# Side chains at the interface of a minibinder and a DUF3617 protein

An arginine in a loop gives a distinctive positive charge to one part of the binding site on the target, a DUF3617 domain-containing protein from Mesorhizobium. Variants of a 92-residue minibinder were compared at this site, each against the working design, meaning the best design up to that point. The structures and the direction of every change in binding were computed, and none was checked by measurement.

Target sequence: MRYFLLVLSALILASPVQARTISYGARAGMELTIVKKTGIGTSHASILTKHTRQNAIGFCRDYVGKVTEDCIAKEMNTPLHLEITADCKTGKFTTFYGANMLFQGRSPAGSATDYLITDTDENVVLDGSGASGYDYTLEQFKTLCPNRVK

Starting binder sequence: VKKDIKEINKLIKKIKEALKTNLEKGKKLLEKLVKLVNEVFKKYGLEPKYGEKIKEIPEKAENVEEMIAMLSFINEDIIDDLRKKNIALEQQ

In silico complex, binder last:
């Protein structure tokens, strides 16, 4: 008799869906809550976010190591662009730090990064270091244009 | 602010190379970095909290590889704070 497994599977599938987040920066808890996705994978992709108290608690807990109202308030008041956009056809996109980027596909063989991303404001290729912001910048683009990134 | 980010990152690359090949040159350049980071943060009205952390690198690290790792970690925090400040200035 296997309908107990089917009942458990249905309960698991009915589990509460947690709000999705997306990284804005390099540290644990530097996250925003996705409010709306529009035109994902198209030439008019956008993601609107909100910097919630729960996001700020996560930063204070996981990076700072102490959850205080001062830490939460400071993190919630972080100046960011809360909407990011992309043209998935051209690879042009914007980041939560307000940078203008160009996704150029896979890097040549032997490169330090799997994907070639250029900051077009500064004409700087992201070199994969944490200070360049490569990892969270790629995550933002992949969320806007999932079919362009494996 | 973006120009300051470039200057800081350029100096940090130079320091990492110097630490591998000429430790005393690398330590002198770390002192230059302390001054640069403190000046940049003061220019933008930010609390200059990273200068002391940079000074501690030669004192706390057991070897050159640890110095480079500590510097890379601090580099990310410096740049993150400056990117946030750049957004604040652009929104004024």
């Amino acid at each position: 008799m296997r309908y107990f497994l089917l009942v458990l599977s249905a309960l698991i599938l009915a589990s509460p869906v947690q709000a999705r987040t997306i990284s804005y920066g390099a540290r644990a808890g530097m996250e925003l809550t996705i409010v709306k996705k529009t035109g994902i994978g198209t030439s008019h992709a956008s993601i609107l976010t909100k910097h919630t108290r729960q996001n700020a608690i996560g930063f204070c807990r996981d990076y700072v190591g102490k959850v205080t109202e001062d830490c939460i308030a400071k993190e919630m008041n972080t100046p960011l662009h809360l909407e990011i956009t992309a043209d998935c056809k051209t690879g042009k996109f914007t980041t939560f730090y307000g940078a203008n980027m160009l996704f150029q596909g896979r890097s040549p063989a032997g490169s330090a990064t799997d994907y070639l991303i250029t900051d077009t404001d500064e004409n700087v290729v992201l070199d994969g270091s944490g200070a360049s912001g490569y990892d969270y910048t790629l995550e933002q683009f992949k969320t806007l244009c999932p079919n362009r990134v494996k | 602010v973006k120009k300051d980010i470039k200057e800081i990152n350029k100096l940090i690359k130079k320091i990492k190379e110097a630490l591998k090949t000429n430790l005393e040159k690398g330590k002198k350049l770390l002192e230059k970095l302390v001054k640069l980071v403190n000046e940049v943060f003061k220019k933008y009205g930010l609390e200059p909290k990273y200068g002391e952390k940079i000074k501690e690198i030669p004192e706390k690290a057991e070897n050159v590889e640890e110095m480079i790792a500590m510097l890379s970690f601090i580099n990310e925090d410096i740049i993150d704070d400056l990117r946030k400040k750049n957004i604040a200035l652009e929104q004024q």

In the starting model, binder helix 4 supplied most of the interface. Its F73, E76 and D77 gathered around target R27, its D80 and R83 met target Y97, and its K84, I87 and A88 lay along the target loop from T78 to H81. Lysines on binder helix 1 paired with target D121, E122 and D127, while binder K49 sat near the like charge of target K74.

## Helix 4 from the arginine loop to the proline loop

The first variant combined D77A and I79L and was predicted to bind about as well as the starting design. Alanine gave up the salt bridge to target R27 and the hydrogen bond to target Y63, although it still touched the arginine. Leucine rested against target A131, which isoleucine had only grazed, and contacts around target A26 and R27 were rearranged. Gains and losses may have cancelled, and neither substitution was kept.

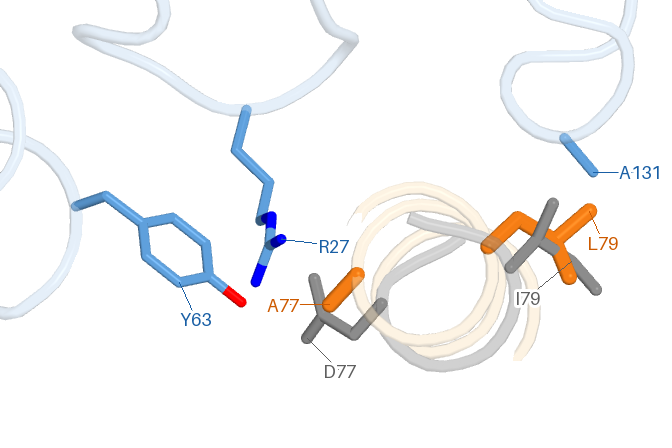
D77A and I79L are shown with target R27, Y63 and A131, with old side chains in gray, new ones in orange and target residues in blue. Throughout, dashed lines are the polar contacts of just the one model drawn; some don't hold up in repeat predictions, and the text doesn't count them.

With D80Y and I87Y, the binder was predicted to bind far worse. Binder D80 had touched target M30 and hydrogen-bonded to target Y97, while I87 had nestled among target P79, L80, H81 and Y97. The variant could not be placed reliably on the target. Crowding by one or both large rings is a plausible cause, and the starting design was retained.

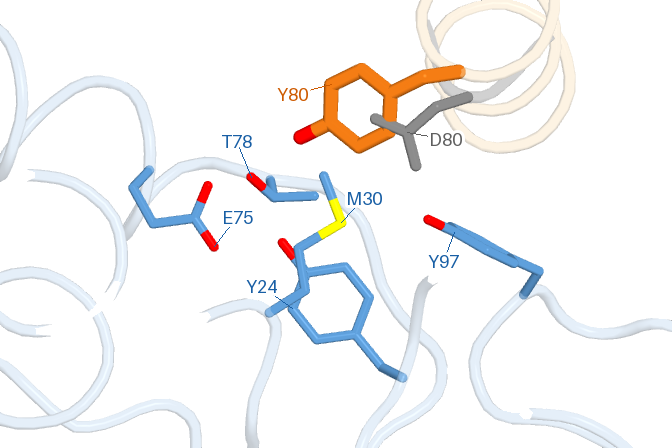
D80Y is shown with target Y24, M30, E75, T78 and Y97.

The pair I79M and I87V was predicted to bind far better, and this variant became the working design. Methionine made fuller contact with target A131, and valine kept the same neighbors as isoleucine despite being one carbon smaller. Binder Q91 gained a hydrogen bond to the backbone of target L80, and binder K49 was no longer close to target K74, though binder R83 lost its bond to the backbone of target S132. A smaller residue at 87 may have let the helix settle against the loop, but the two substitutions were not tested apart.

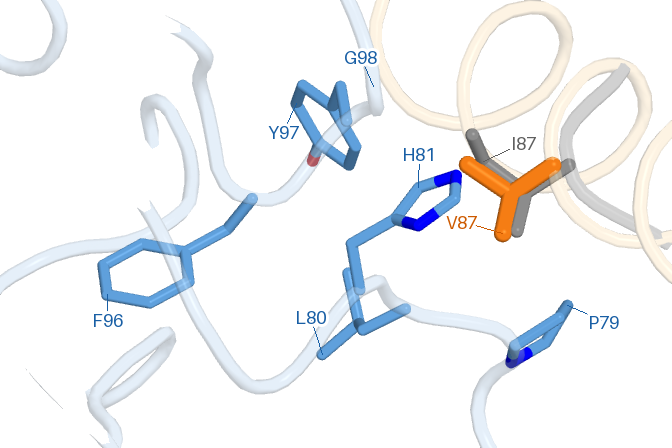
I87V is shown among target P79, L80, H81, F96, Y97 and G98.

A variant carrying M79L and Q91S was predicted to bind worse and was set aside. Leucine still reached target A131, but the short serine lost the hydrogen bond to the backbone of target L80 and found no lasting partner. Binder K49 also returned to the vicinity of target K74. The missing bond offers a reasonable explanation, although the change of shape at 79 could have contributed.

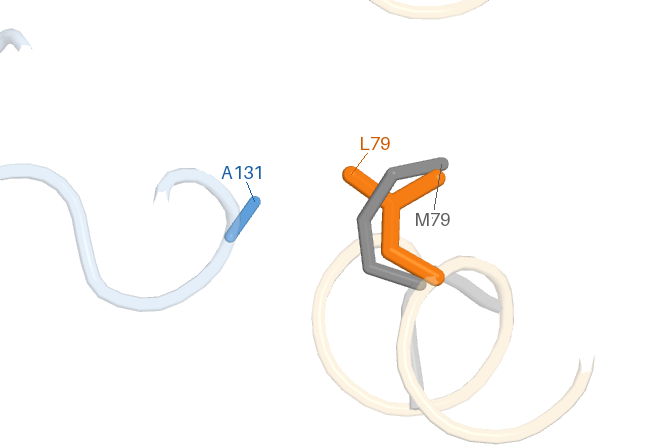
M79L is shown beside target A131.

## Around target R27

F73D, made alone, was predicted to bind better and was carried forward. The phenylalanine had touched target R27 in the starting model but had no stable target contact in the working design. Aspartate formed both a salt bridge and a backbone hydrogen bond with that arginine, joining binder E76 and D77 in an acidic cluster. Charge complementarity probably accounted for the gain. Elsewhere, binder E90 acquired a hydrogen bond to target H81, while binder D80 lost one to the backbone of target A26 and binder K49 again approached target K74.

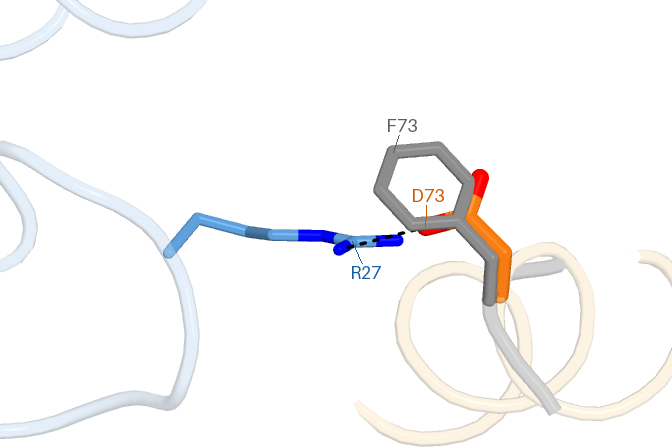
F73D is shown beside target R27.

One helical turn along, E76W gave a variant predicted to bind worse. Glutamate had lain against target R27, G130 and A131 and formed a salt bridge with the arginine. Tryptophan covered target A26, R27 and G130 but could offer no negative charge. The added surface apparently did not repay the lost ion pair, so E76 stayed.

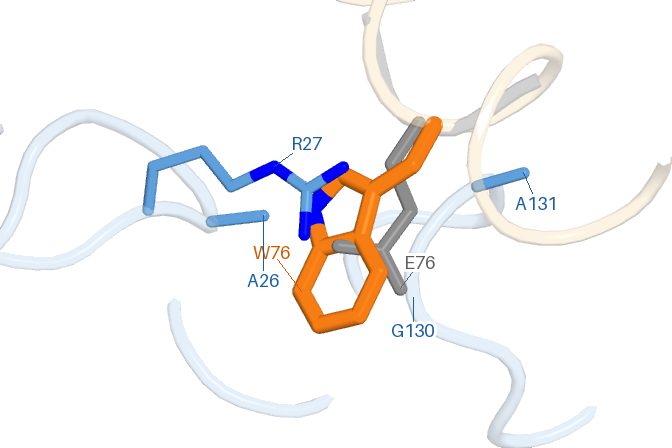
E76W is shown with target A26, R27, G130 and A131.

## Target Y97 and the proline loop

The K84N variant was predicted to bind far worse. Lysine had stretched along target T78 and Y97, whereas asparagine kept the T78 contact, left Y97 and hydrogen-bonded to the backbone of target P79. Lysine has a long hydrocarbon stem beneath its charge, and the result suggests that this reach mattered more than a new polar bond. K84 was retained.

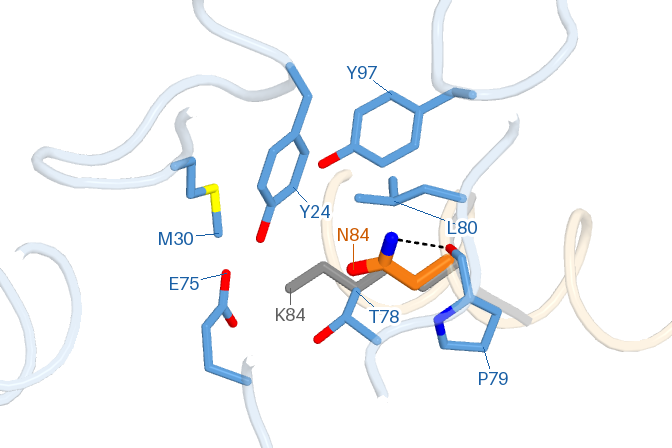
K84N is shown with target Y24, M30, E75, T78, P79, L80 and Y97.

Together, R83E and E90L produced a binder predicted to bind far worse, and both were dropped. Arginine had leaned on target Y97 while hydrogen-bonding to target Y136 and the backbone of A131. Glutamate, shorter and oppositely charged, preserved only the Y97 contact. Leucine at 90 lost the hydrogen bond to target H81, and the salt bridge between binder K2 and target D121 also disappeared. Loss of the arginine's network is a likely cause, though its share was not isolated.

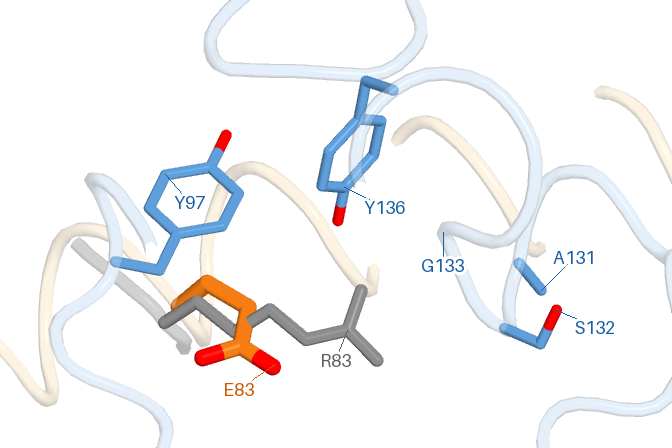
R83E is shown with target Y97, A131, S132, G133 and Y136.

When V87L was paired with Q91E, the variant was predicted to bind far worse, leaving the working design unchanged. Leucine met the same target residues as valine, so the contacts alone reveal no fault there, although its greater length may have fitted less well. Glutamate at 91 bonded to target H81 in place of the L80 backbone, and binder E90 lost its own bond to that histidine. Unlike glutamine, a charged glutamate side chain cannot donate a hydrogen bond, which may explain the switch.

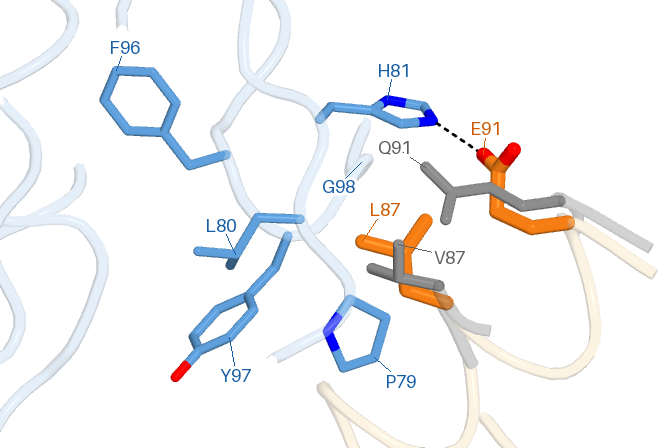
V87L and Q91E are shown with target P79, L80, H81, F96, Y97 and G98.

The single substitution V87K was predicted to make the design bind far worse, and it was rejected. Valine had occupied the niche formed by target P79, L80, H81 and Y97, but with lysine no dependable arrangement of the complex emerged. A long, charged side chain would presumably be hard to fit there and costly to remove from water.

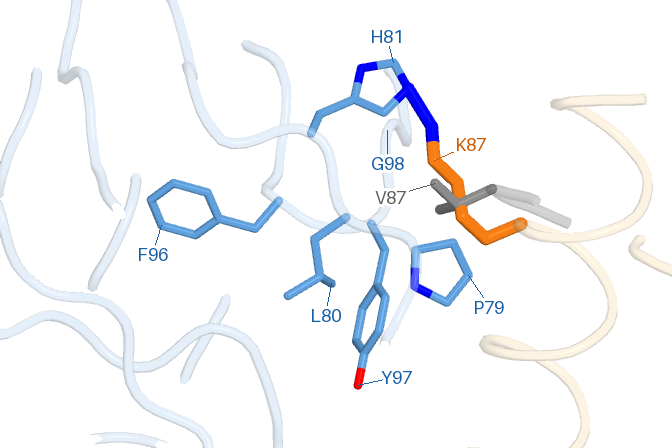
V87K is shown among target P79, L80, H81, F96, Y97 and G98.

## Helix 1 and the acidic loop

K6R on helix 1, combined with Q91H on helix 4, was predicted to bind worse. Lysine had hydrogen-bonded to the backbone of target E122 and touched target V124, and arginine exchanged these contacts for a salt bridge to E122. Histidine at 91 only brushed target L80 and H81, without the backbone bond made by glutamine. Either loss could have outweighed the new ion pair, and neither substitution was adopted.

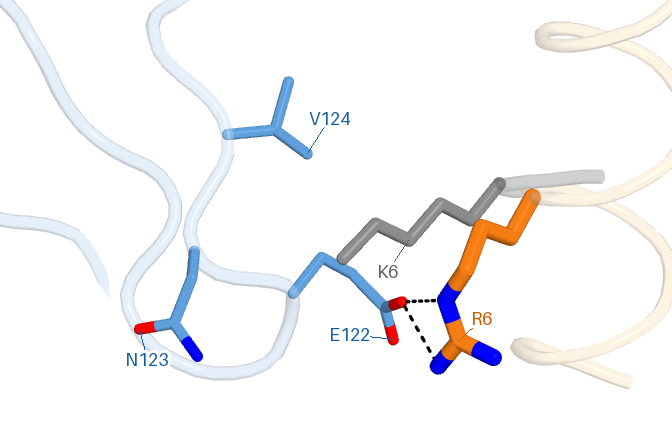
K6R is shown with target E122, N123 and V124.

I5H left predicted binding about the same. Isoleucine had made only glancing contact with target E122, and histidine made no consistent contact at all. With seemingly little at stake at this edge of the interface, the working design kept I5.

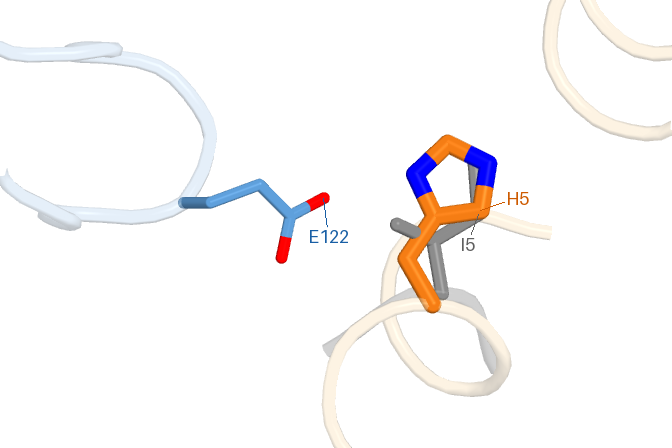
I5H is shown near target E122.

## The middle and end of helix 4

The D80F variant was predicted to bind about as well as the working design and was not adopted. Phenylalanine lost the hydrogen bond to target Y97, kept the contact with target M30 and reached target Y24 and T78, so new packing may have balanced the polar loss. This tolerance of a ring also suggests that I87Y was the more disruptive half of the earlier tyrosine pair, although phenylalanine lacks tyrosine's hydroxyl.

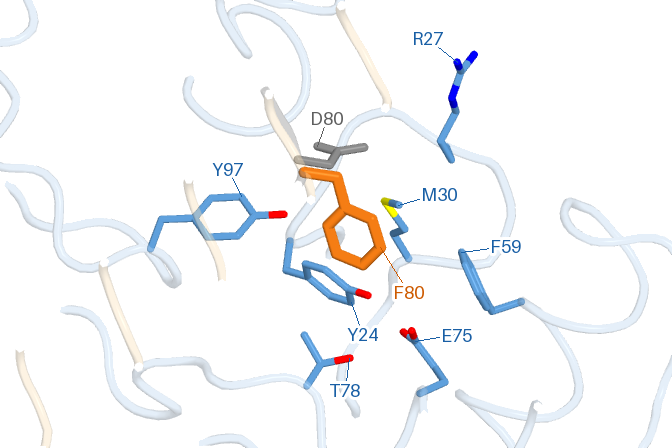
D80F is shown with target Y24, R27, M30, F59, E75, T78 and Y97.

With A88L, predicted binding was essentially unchanged. Alanine and leucine both rested on target P79, and the larger side chain found no further partner. Its extra carbons seem to have added little useful packing, and alanine remained.

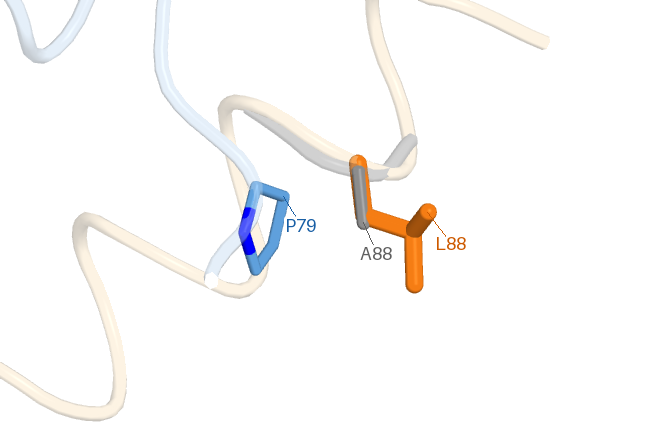
A88L is shown beside target P79.

D80M made no appreciable difference to predicted binding, so D80 stayed. Methionine maintained the contact with target M30 but gave up the hydrogen bond to target Y97. Meanwhile binder K84 gained a salt bridge to target E75, and binder K49 moved away from target K74. Together with D80F, this suggests that the aspartate's hydrogen bond was replaceable.

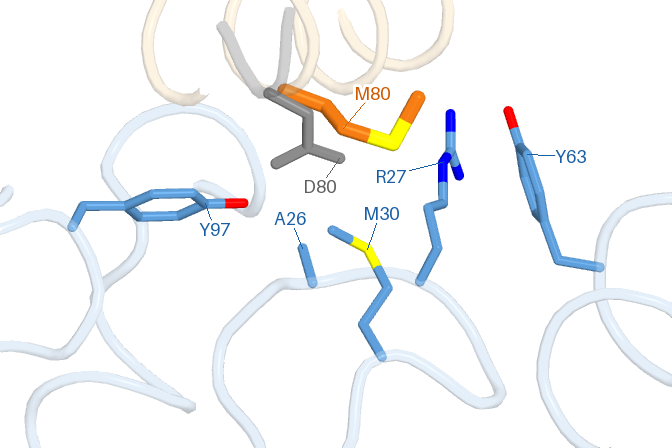
D80M is shown with target A26, R27, M30, Y63 and Y97.

The binder bearing V87S was predicted to bind worse, and valine was kept. Serine hydrogen-bonded to the backbone of target P79 and still touched target Y97, but it lost valine's packing against P79, L80 and H81. The bond from binder E90 to target H81 was also lost. Small size alone was evidently not enough, and the niche appeared to need nonpolar surface as well.

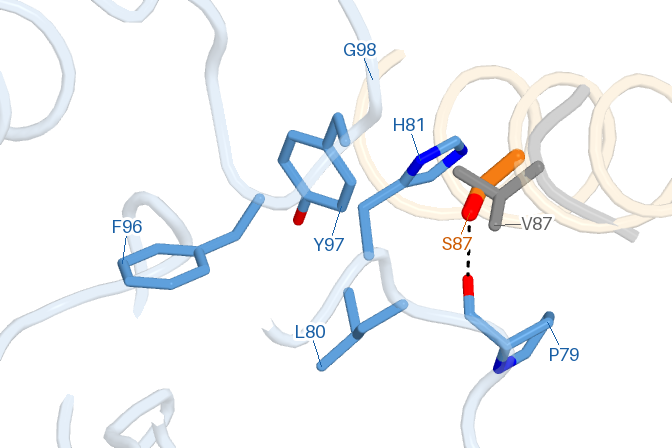
V87S is shown among target P79, L80, H81, F96, Y97 and G98.

## The rim beside target E122

On helix 1, I5K was predicted to bind much like the working design and was not carried forward. Lysine turned a marginal contact with target E122 into a salt bridge, and binder K6 also settled against that glutamate, while binder E90 lost its bond to target H81. Ion pairs at a rim compete with water, which may be why this one brought no net benefit.

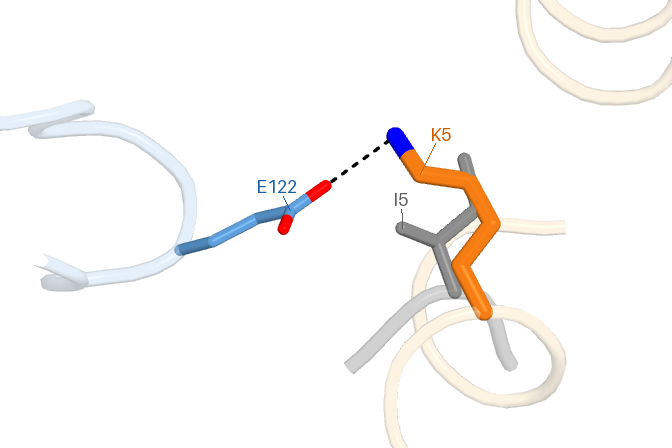
I5K is shown near target E122.

For I5V, the prediction was also about equal binding, and I5 was retained. Valine skimmed target E122 just as isoleucine had. The similar results with histidine, lysine and valine imply that this position contributed little to the interface.

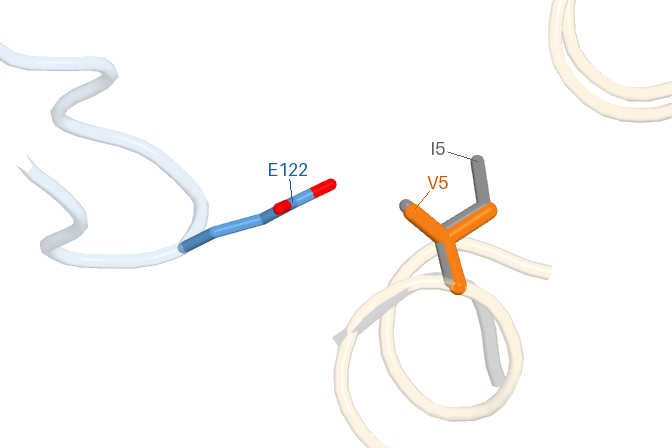
I5V is shown near target E122.

## What the target asks of a binder

The best design overall carried F73D, I79M and I87V, and it was predicted to bind far better than the starting design, with a confidently modelled interface.

Final binder sequence: VKKDIKEINKLIKKIKEALKTNLEKGKKLLEKLVKLVNEVFKKYGLEPKYGEKIKEIPEKAENVEEMIAMLSDINEDIMDDLRKKNVALEQQ

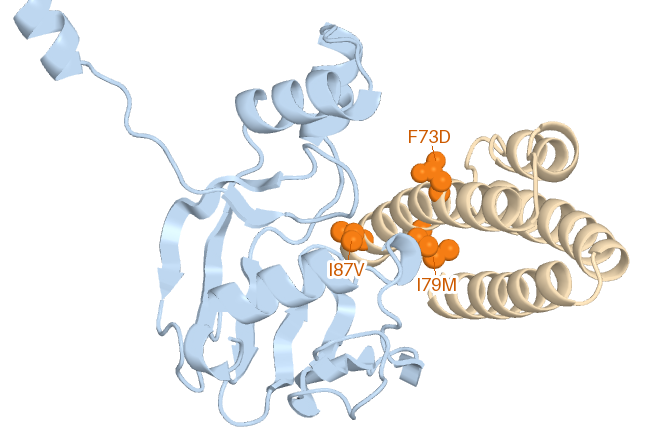
The whole final complex is shown with the target in pale blue, the binder in pale orange and the side chains that differ from the start as orange spheres.

The predictions favor a helix that meets target R27 with acidic side chains and the proline loop with a compact nonpolar one. At the arginine, single substitutions supported aspartate at binder position 73 and glutamate at 76, while the need for D77 was less clear. At 87, valine was present in the best designs, lysine and serine were each unfavorable, and leucine and tyrosine appeared only in pairs predicted to bind far worse.

Between these sites, the predictions favor the long side chain of binder K84 against target T78 and Y97. They also support binder R83 for its hydrogen bonds, M79 against target A131, Q91 at the backbone of target L80 and K6 at the backbone of target E122, although that evidence came from paired substitutions. Binder positions 5 and 88 tolerated the replacements tried, and position 80 accepted phenylalanine or methionine without predicted gain. The changes to avoid are bulk, charge or polarity at 87, shortening at 84, and trading the acid at 76 for an aromatic ring.